Shaping an antibody against a Bacillaceae four-helix bundle protein

The starting design is an antibody Fv whose loops gather around the C-terminal end of its target, a four-helix bundle protein from Bacillaceae. All structures and binding outcomes here are computed predictions, not measurements.

Target: MSVKEQYDRGMQEVRAFLKTETTWQDLTIEEFSEYSSLFKSLLLLSELVMREGVYPEEYLKEKLQLIYRSIKRLLF

Starting design: VH: QVQLVQSGAEVKKPGSSVKVSCKSSGGIFRNLIISWVRQAPGQGLDWMGGIYPGLNVTAYAQKFQGRVTISADIFSNTAYMELNSLTSEDTAVYFCARLVRDGNNRYFDVWGQGTTVTVSS VL: QSALTQPPAVSGTPGQRVTISCSGSDSNIGRYGVNWYQQFPGTAPKLLIYSNNKRPSVVPDRFSGSKSGTSASLAISGLQSEDEAEYYCAARESSEIKHVFGGGTQLTVL

Backbone model:
């Protein structure tokens, strides 16, 4: 699987998790911790796809900002 | 059983900064959500922001955005709140508190003892 | 200016039932519910009621809460002198990432 395909799949999984309103309401801290490893892997893949020029830096920054905003709304 | 113990009282001059610590014991620190709430003398409670150490994710109330920095050290199980450019209006007791979930609700079940910060010339 | 409105003071005599109101909006209490905190002078707040009507096991059952729409009420039955304290309602806010508190209600036991 290419770095691009790994990143795109990781993004899809994180976005699906963050967009499920029912799941957000019922998540425990422990359940959210399971997604922390997925999120950390996505951060590493973001850096790899940026270094390889797969996506523009500003596109990657925008996507990460949206993910962080969604995580903040889930946590707080 | 989680406990939160805060650093001692501080007296500061206007224009300076203060950094208050909140050490946790019990529980798994990276899974805690720690918030900071302040209370000016004779006034109510004012939420400043918080941190989830597991992802190092922070949130700040707009009122404090740009002046407050919240951080955590997972090796010492300690959260920190740093407030810059202090004025006399920042004189308050500063509390840390654990934020927990019940469905879509969030509430503070454990509180630190508070840290008095006095800002005077 | 507080997003949640509480009366500044209420009073009662030992053995009576008193209530403390809290008025919010669709973006806070209406959506997420209400929490209640008790604070004695010189001490940290203590969780009293969460999620409208849920009580931690350490809190006596004479404390109860309710919610109707965007309004909430804390009730204290069998009032005791040690209940003299400041009481805050609080709620999660949906319009921005924050938590809001009422202005506090001082309970005096006569």

H: and L: mark the antibody's heavy and light chains, each numbered sequentially; residues without a prefix belong to the target. H:Ile33, H:Ala59, H:Leu99 and L:Ile97 surround the terminal Phe76, while H:Tyr52 and H:Val57 lie against Leu75. H:Arg106 and L:Arg92 hydrogen-bond to the backbone nearby. Each round is compared with the best design so far.

Q: What does H:Ser35Arg + L:Ser94Asn + L:Ile97Val do to the starting design?

A: It is predicted to diminish binding sharply, and is dropped. L:Val97 keeps the isoleucine's contacts, and L:Asn94 gives up a faint touch on Arg73. H:Arg35 reaches Phe76, but L:His99 loses its hydrogen bond to that residue's backbone. The long arginine may crowd this spot, though its effect is not isolated.

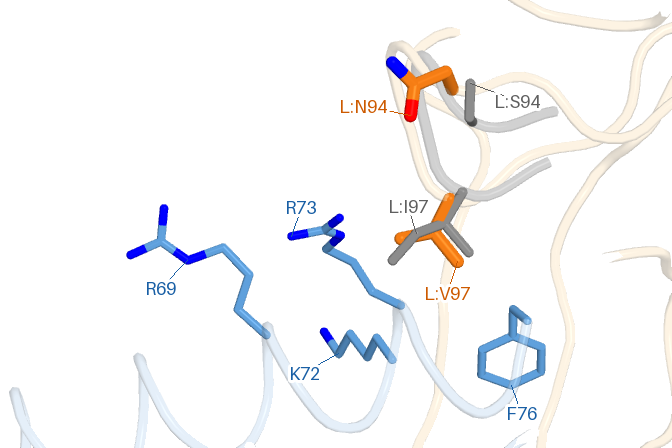
L:Ile97Val and L:Ser94Asn near Lys72, Arg73 and Phe76, with old side chains gray, new ones orange and target residues blue. In every panel, a dashed line is a polar contact in that particular model; some don't hold up in repeat predictions, and the text doesn't count them.

Q: How does H:Gly103Arg + L:Ser95Lys + L:His99Gln fare?

A: This design is more likely to bind, by the model, and becomes the best so far. Where glycine only grazed Gln25, H:Arg103 lies along Thr23, Asp26 and Thr28, forming a salt bridge and a backbone hydrogen bond with Asp26. L:Gln99 keeps the bond to Phe76, and L:Lys95 finds no steady partner. The pose also shifts, moving H:Tyr52 from Phe32 to Phe17, and H:Leu55 from Ser36 and Phe39 to Glu13 and Val14. The new charge pair plausibly helps, but the three substitutions share the credit.

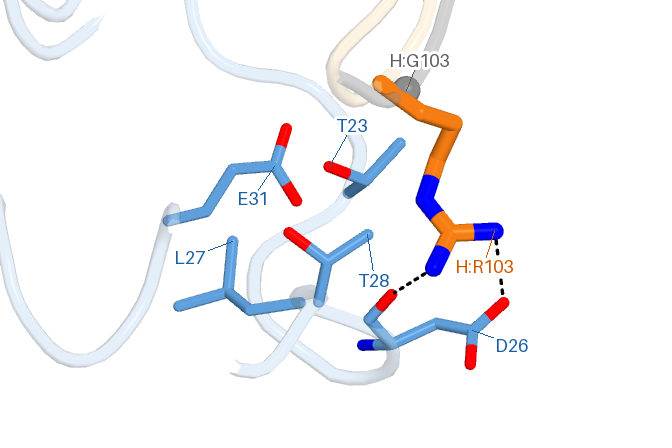
H:Gly103Arg near Thr23, Asp26 and Thr28, with the old binder laid onto the new pose.

Q: What follows from H:Asp102Thr?

A: Predicted binding falls steeply, so the aspartate stays. It had no steady target contact, and threonine merely brushes Glu31. Next door, however, H:Arg101 loses its hydrogen bond to Thr20. The aspartate may help organize this arginine-rich CDR-H3 loop.

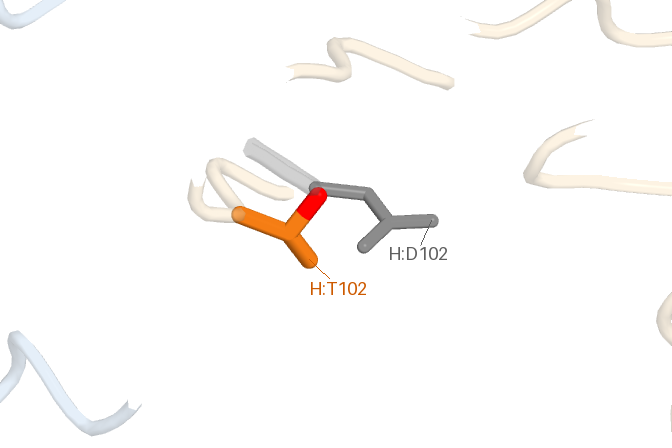
H:Asp102Thr, with no target residue close enough to be drawn.

Q: What if L:Gln99His restores the original residue?

A: The reversal is predicted to diminish binding and is not kept. Both side chains bond to the Phe76 backbone, so that contact does not explain the difference. With histidine, H:Leu55 slips off Val14 and H:Arg103 off Thr23, suggesting that glutamine supports the wider pose.

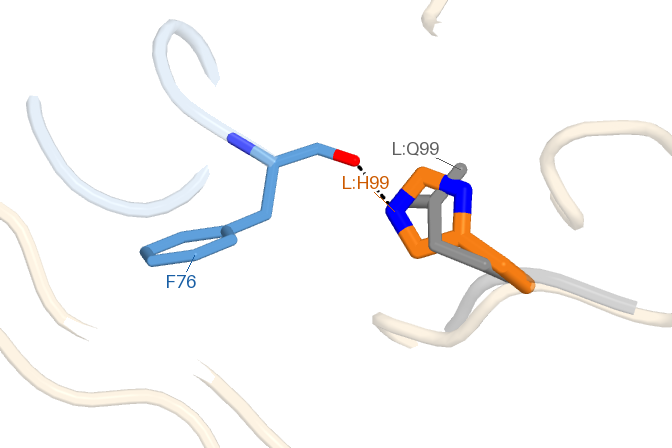
L:Gln99His beside Phe76.

Q: What comes of H:Tyr52Phe?

A: By the model, the variant is far less likely to bind, and tyrosine remains. Phenylalanine retains Leu75 but loses Phe17, while the hydrogen bonds from H:Arg101 to Thr20 and H:Arg103 to Asp26 disappear. Only a hydroxyl is removed, so that group may help seat the ring and the neighboring loop.

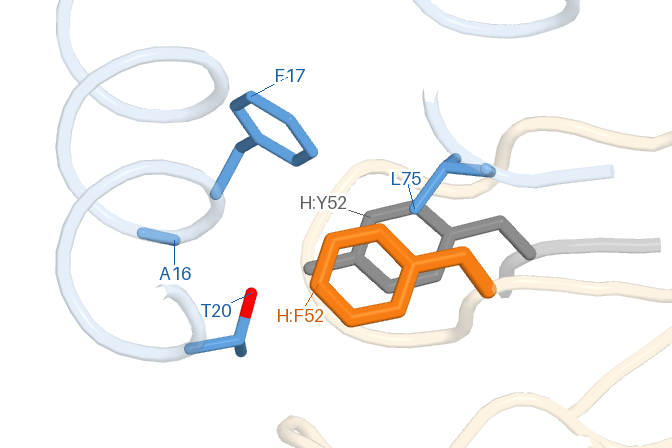
H:Tyr52Phe near Ala16, Phe17, Thr20 and Leu75.

Q: And H:Asn31Asp + H:Asp102Leu + L:Gln99His?

A: Together they are predicted to diminish binding, and none is retained. H:Asp31 skims Thr20 as asparagine did, H:Leu102 stays off the target, and L:His99 still bonds to Phe76. The contacts lost, with Val14, Thr20 and Thr23, echo the earlier single substitutions at H:102 and L:99.

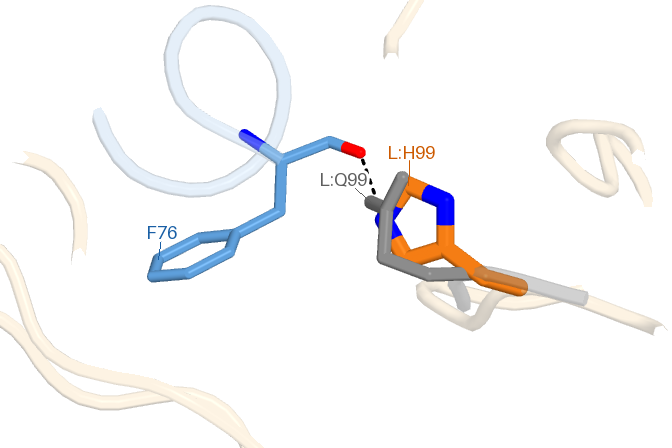
L:Gln99His, part of a combined change, next to Phe76.

Q: Where does H:Tyr52Thr + H:Leu55Met + H:Leu99Arg lead?

A: It leaves the design much less likely to bind, by the model, and is set aside. No reliable pose emerges, so the new contacts are unknown. The original residues covered Val14, Phe17, Ile71, Leu75 and Phe76; removing a ring and adding a charge may suit this nonpolar surface poorly.

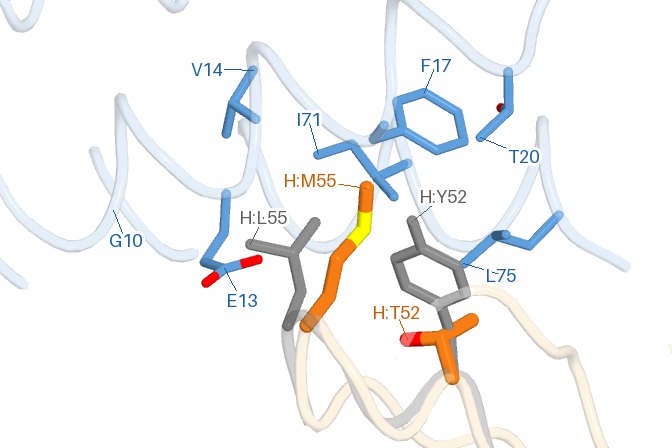
H:Leu55Met and H:Tyr52Thr laid onto the earlier design's pose, near Val14, Phe17, Ile71 and Leu75.

Q: What is the effect of L:Ile97Ala?

A: It is predicted to boost binding and is carried forward. Isoleucine rested against Lys72 and Phe76, whereas alanine makes no steady contact. L:Lys98 now meets Phe76 and H:Asn104 hydrogen-bonds to Thr28, although L:Gln99 loses its bond to Phe76. Trimming this side chain may let the surrounding loops settle better, even at the cost of direct contact.

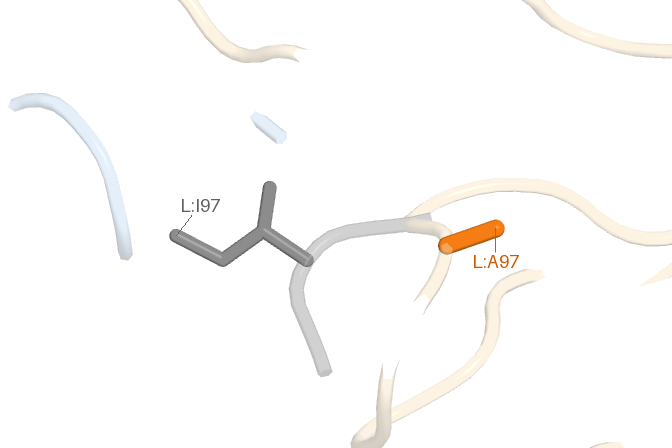
L:Ile97Ala, with the old binder laid onto the new pose and no target residue close enough to be drawn.

Q: How about H:Ile33Leu + H:Tyr52Phe + L:Lys98Thr?

A: The model predicts greatly diminished binding, so the set is discarded. H:Leu33 preserves contact with Leu75 and Phe76, but H:Phe52 again loses Phe17, and the shorter L:Thr98 hardly reaches Phe76. The salt bridge from H:Arg30 to Glu13 also goes. Given its earlier showing alone, H:Tyr52Phe is a likely contributor.

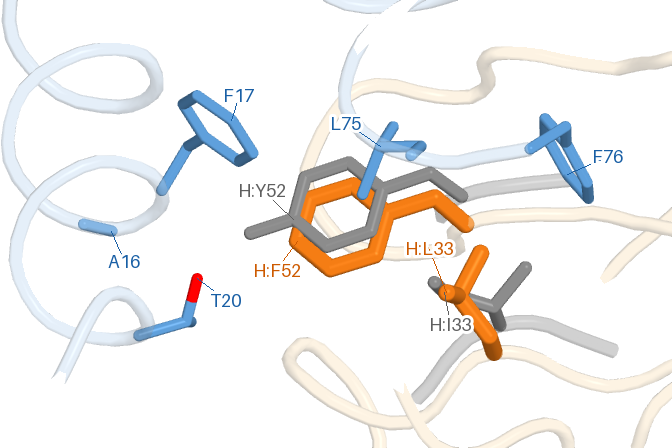
H:Tyr52Phe and H:Ile33Leu near Phe17, Leu75 and Phe76.

Q: What happens with H:Asn31Leu + H:Val57Ile + H:Asn104Gly?

A: The trio is predicted to boost binding, giving a new best design so far. H:Leu31 adds Ala16 to its contact with Thr20, and H:Ile57 extends beyond Lys72 and Leu75 to Tyr68 and Ile71. H:Gly104 surrenders the hydrogen bond to Thr28, while H:Arg101 gains bonds to Tyr35 and the Leu74 backbone. Fuller nonpolar coverage of the helices and a more pliable loop could both contribute.

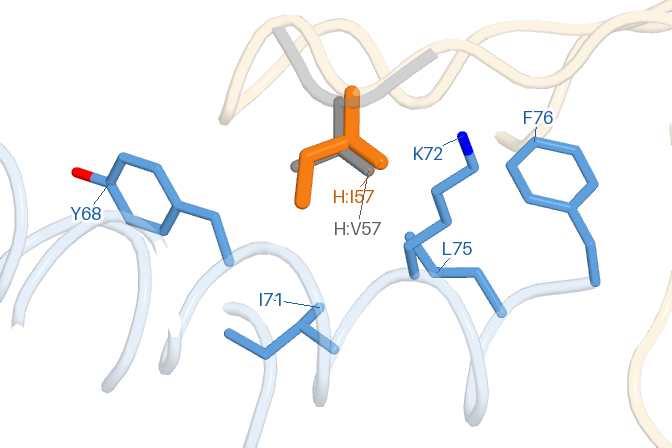
H:Val57Ile among Tyr68, Ile71, Lys72 and Leu75.

Q: What does the model make of H:Tyr52Val + H:Gly54His + L:Arg92Ile?

A: It rates binding far less likely, and the variant is dropped. The complex cannot be placed with confidence. Valine lacks the ring that spanned Phe17 and Leu75, histidine adds bulk where glycine sat close to Glu13, and isoleucine cannot supply arginine's side-chain hydrogen bonds to the Arg73 and Phe76 backbone. Any of these could matter.

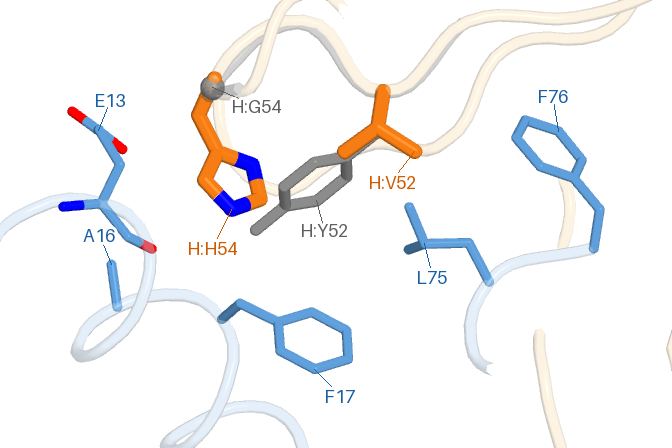
H:Tyr52Val and H:Gly54His laid onto the earlier design's pose, near Glu13, Phe17 and Leu75.

Q: How does H:Leu31Met + H:Ala59Arg + L:Tyr32Phe compare?

A: It is less likely to bind, by the model, and is not adopted. H:Met31 trades Thr20 for Lys19. H:Arg59 still touches Phe76 but brings positive charge close to Lys72, where repulsion is plausible. L:Phe32, lacking a hydroxyl, loses tyrosine's hydrogen bond and contact with Glu30.

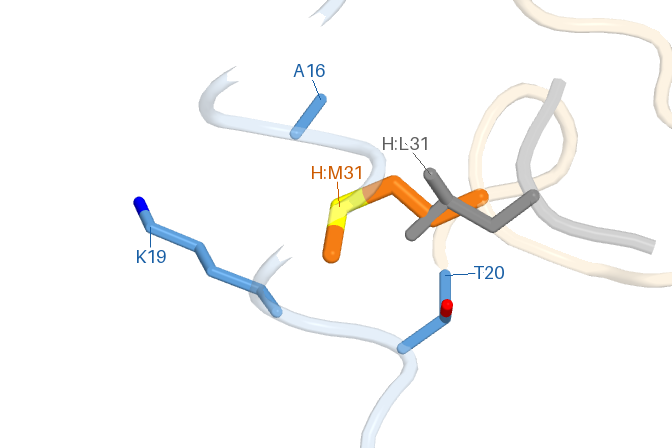
H:Leu31Met beside Ala16, Lys19 and Thr20.

Q: What results from H:Leu99Ile + H:Gly104Asp + L:Tyr32Phe?

A: Predicted binding drops markedly, and the best design so far stands. H:Ile99 keeps Phe76, but L:Phe32 again lets go of Glu30, and H:Arg101 loses its bond to Leu74. H:Asp104 gains a backbone hydrogen bond to Glu31, yet placing an acid beside this acidic stretch may be costly.

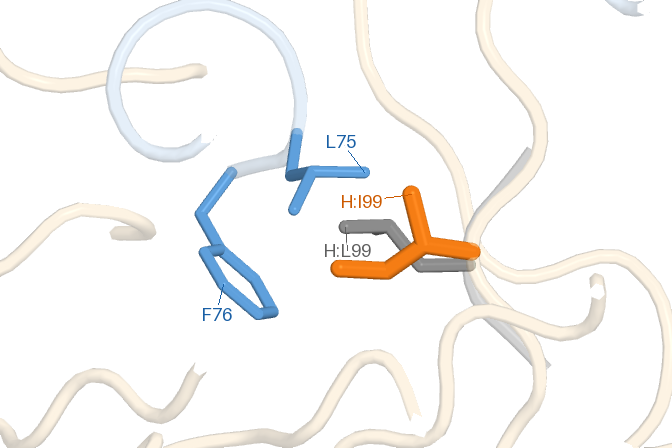
H:Leu99Ile next to Leu75 and Phe76.

Q: What does H:Arg101Tyr do?

A: This substitution is predicted to diminish binding severely, so arginine stays. It lay against Phe17, formed a salt bridge with Glu21, and hydrogen-bonded to Thr20, Tyr35 and the Leu74 backbone. Tyrosine keeps only the Phe17 contact. The site appears to need arginine's charge and branching hydrogen-bond donors, which tie separate parts of the target together.

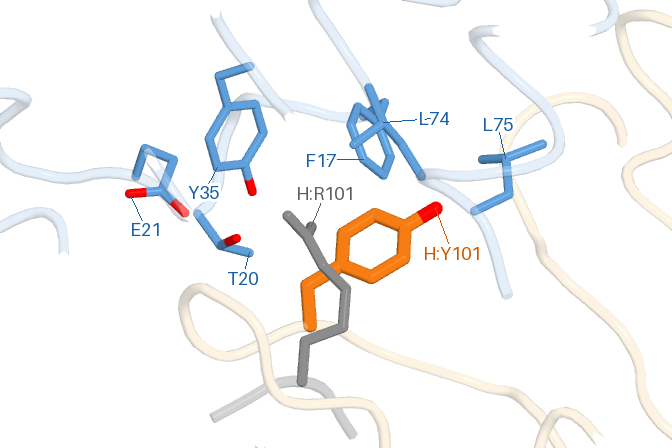
H:Arg101Tyr among Phe17, Thr20, Glu21, Tyr35 and Leu74.

Q: What about H:Tyr52Trp + H:Arg106Met + L:Tyr32Lys?

A: By the model, this design is much less likely to bind, and it is not kept. H:Trp52 adds Glu13 and Ile71 to its contacts, but H:Leu55 loses Val14 and Ile71, perhaps displaced by the larger ring. H:Met106 touches Leu75 and Phe76 but forfeits the hydrogen bonds to the Leu74 and Leu75 backbone. L:Lys32 exchanges the Glu30 bond for a salt bridge with Glu31. The new contacts seem not to repay those lost.

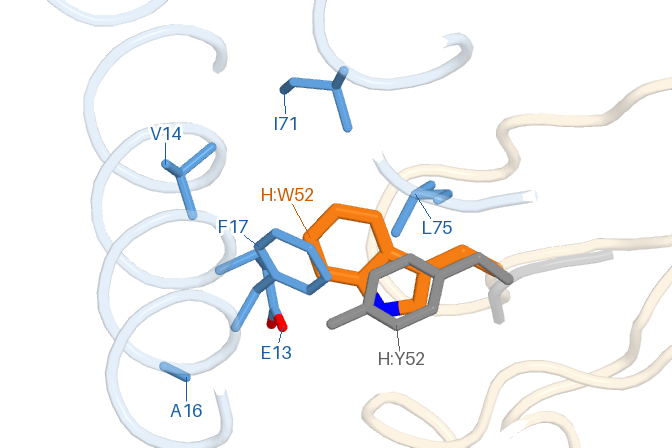
H:Tyr52Trp near Glu13, Phe17, Ile71 and Leu75.

The best design overall carries H:Asn31Leu + H:Val57Ile + H:Gly103Arg + H:Asn104Gly + L:Ser95Lys + L:Ile97Ala + L:His99Gln. It is far more likely to bind than the start, by the model, and its interface is predicted with confidence.

Final design: VH: QVQLVQSGAEVKKPGSSVKVSCKSSGGIFRLLIISWVRQAPGQGLDWMGGIYPGLNITAYAQKFQGRVTISADIFSNTAYMELNSLTSEDTAVYFCARLVRDRGNRYFDVWGQGTTVTVSS VL: QSALTQPPAVSGTPGQRVTISCSGSDSNIGRYGVNWYQQFPGTAPKLLIYSNNKRPSVVPDRFSGSKSGTSASLAISGLQSEDEAEYYCAARESKEAKQVFGGGTQLTVL

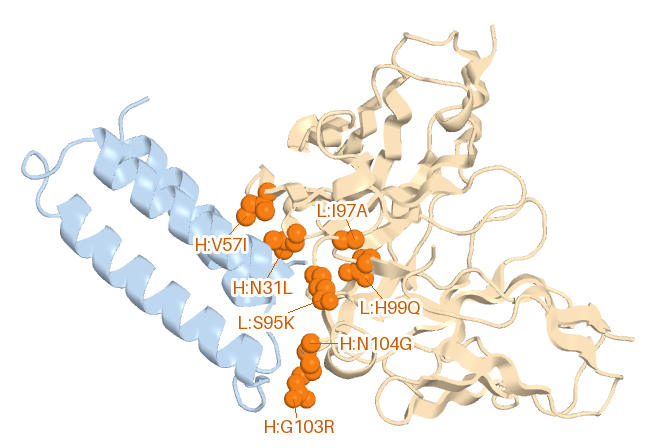
The final complex, with the target pale blue, the binder pale orange and side chains that differ from the start as orange spheres.

For this target, the predictions favor nonpolar cover for the helices and the C-terminal Leu75 and Phe76, supplied by H:Leu31, H:Ile33, H:Leu55, H:Ile57, H:Ala59 and H:Leu99, with tyrosine at H:52 spanning Phe17 and Leu75. Arginines carry much of the polar interface: H:Arg101 at Glu21 and its surroundings, H:Arg103 at Asp26, and H:Arg106 and L:Arg92 along the terminal backbone. At the edges, H:Arg30 pairs with Glu13, while L:Arg31 and L:Tyr32 engage Glu30.

The predictions also favor H:Asp102, L:Gln99 and a small L:Ala97, although none makes steady target contact in the final pose. They argue most clearly against replacing H:Tyr52, H:Arg101 or H:Asp102. More tentatively, since the evidence comes from combined substitutions, they disfavor crowding Phe76, placing positive charge near Lys72 or negative charge near Glu31, and trading backbone hydrogen bonds for nonpolar contact.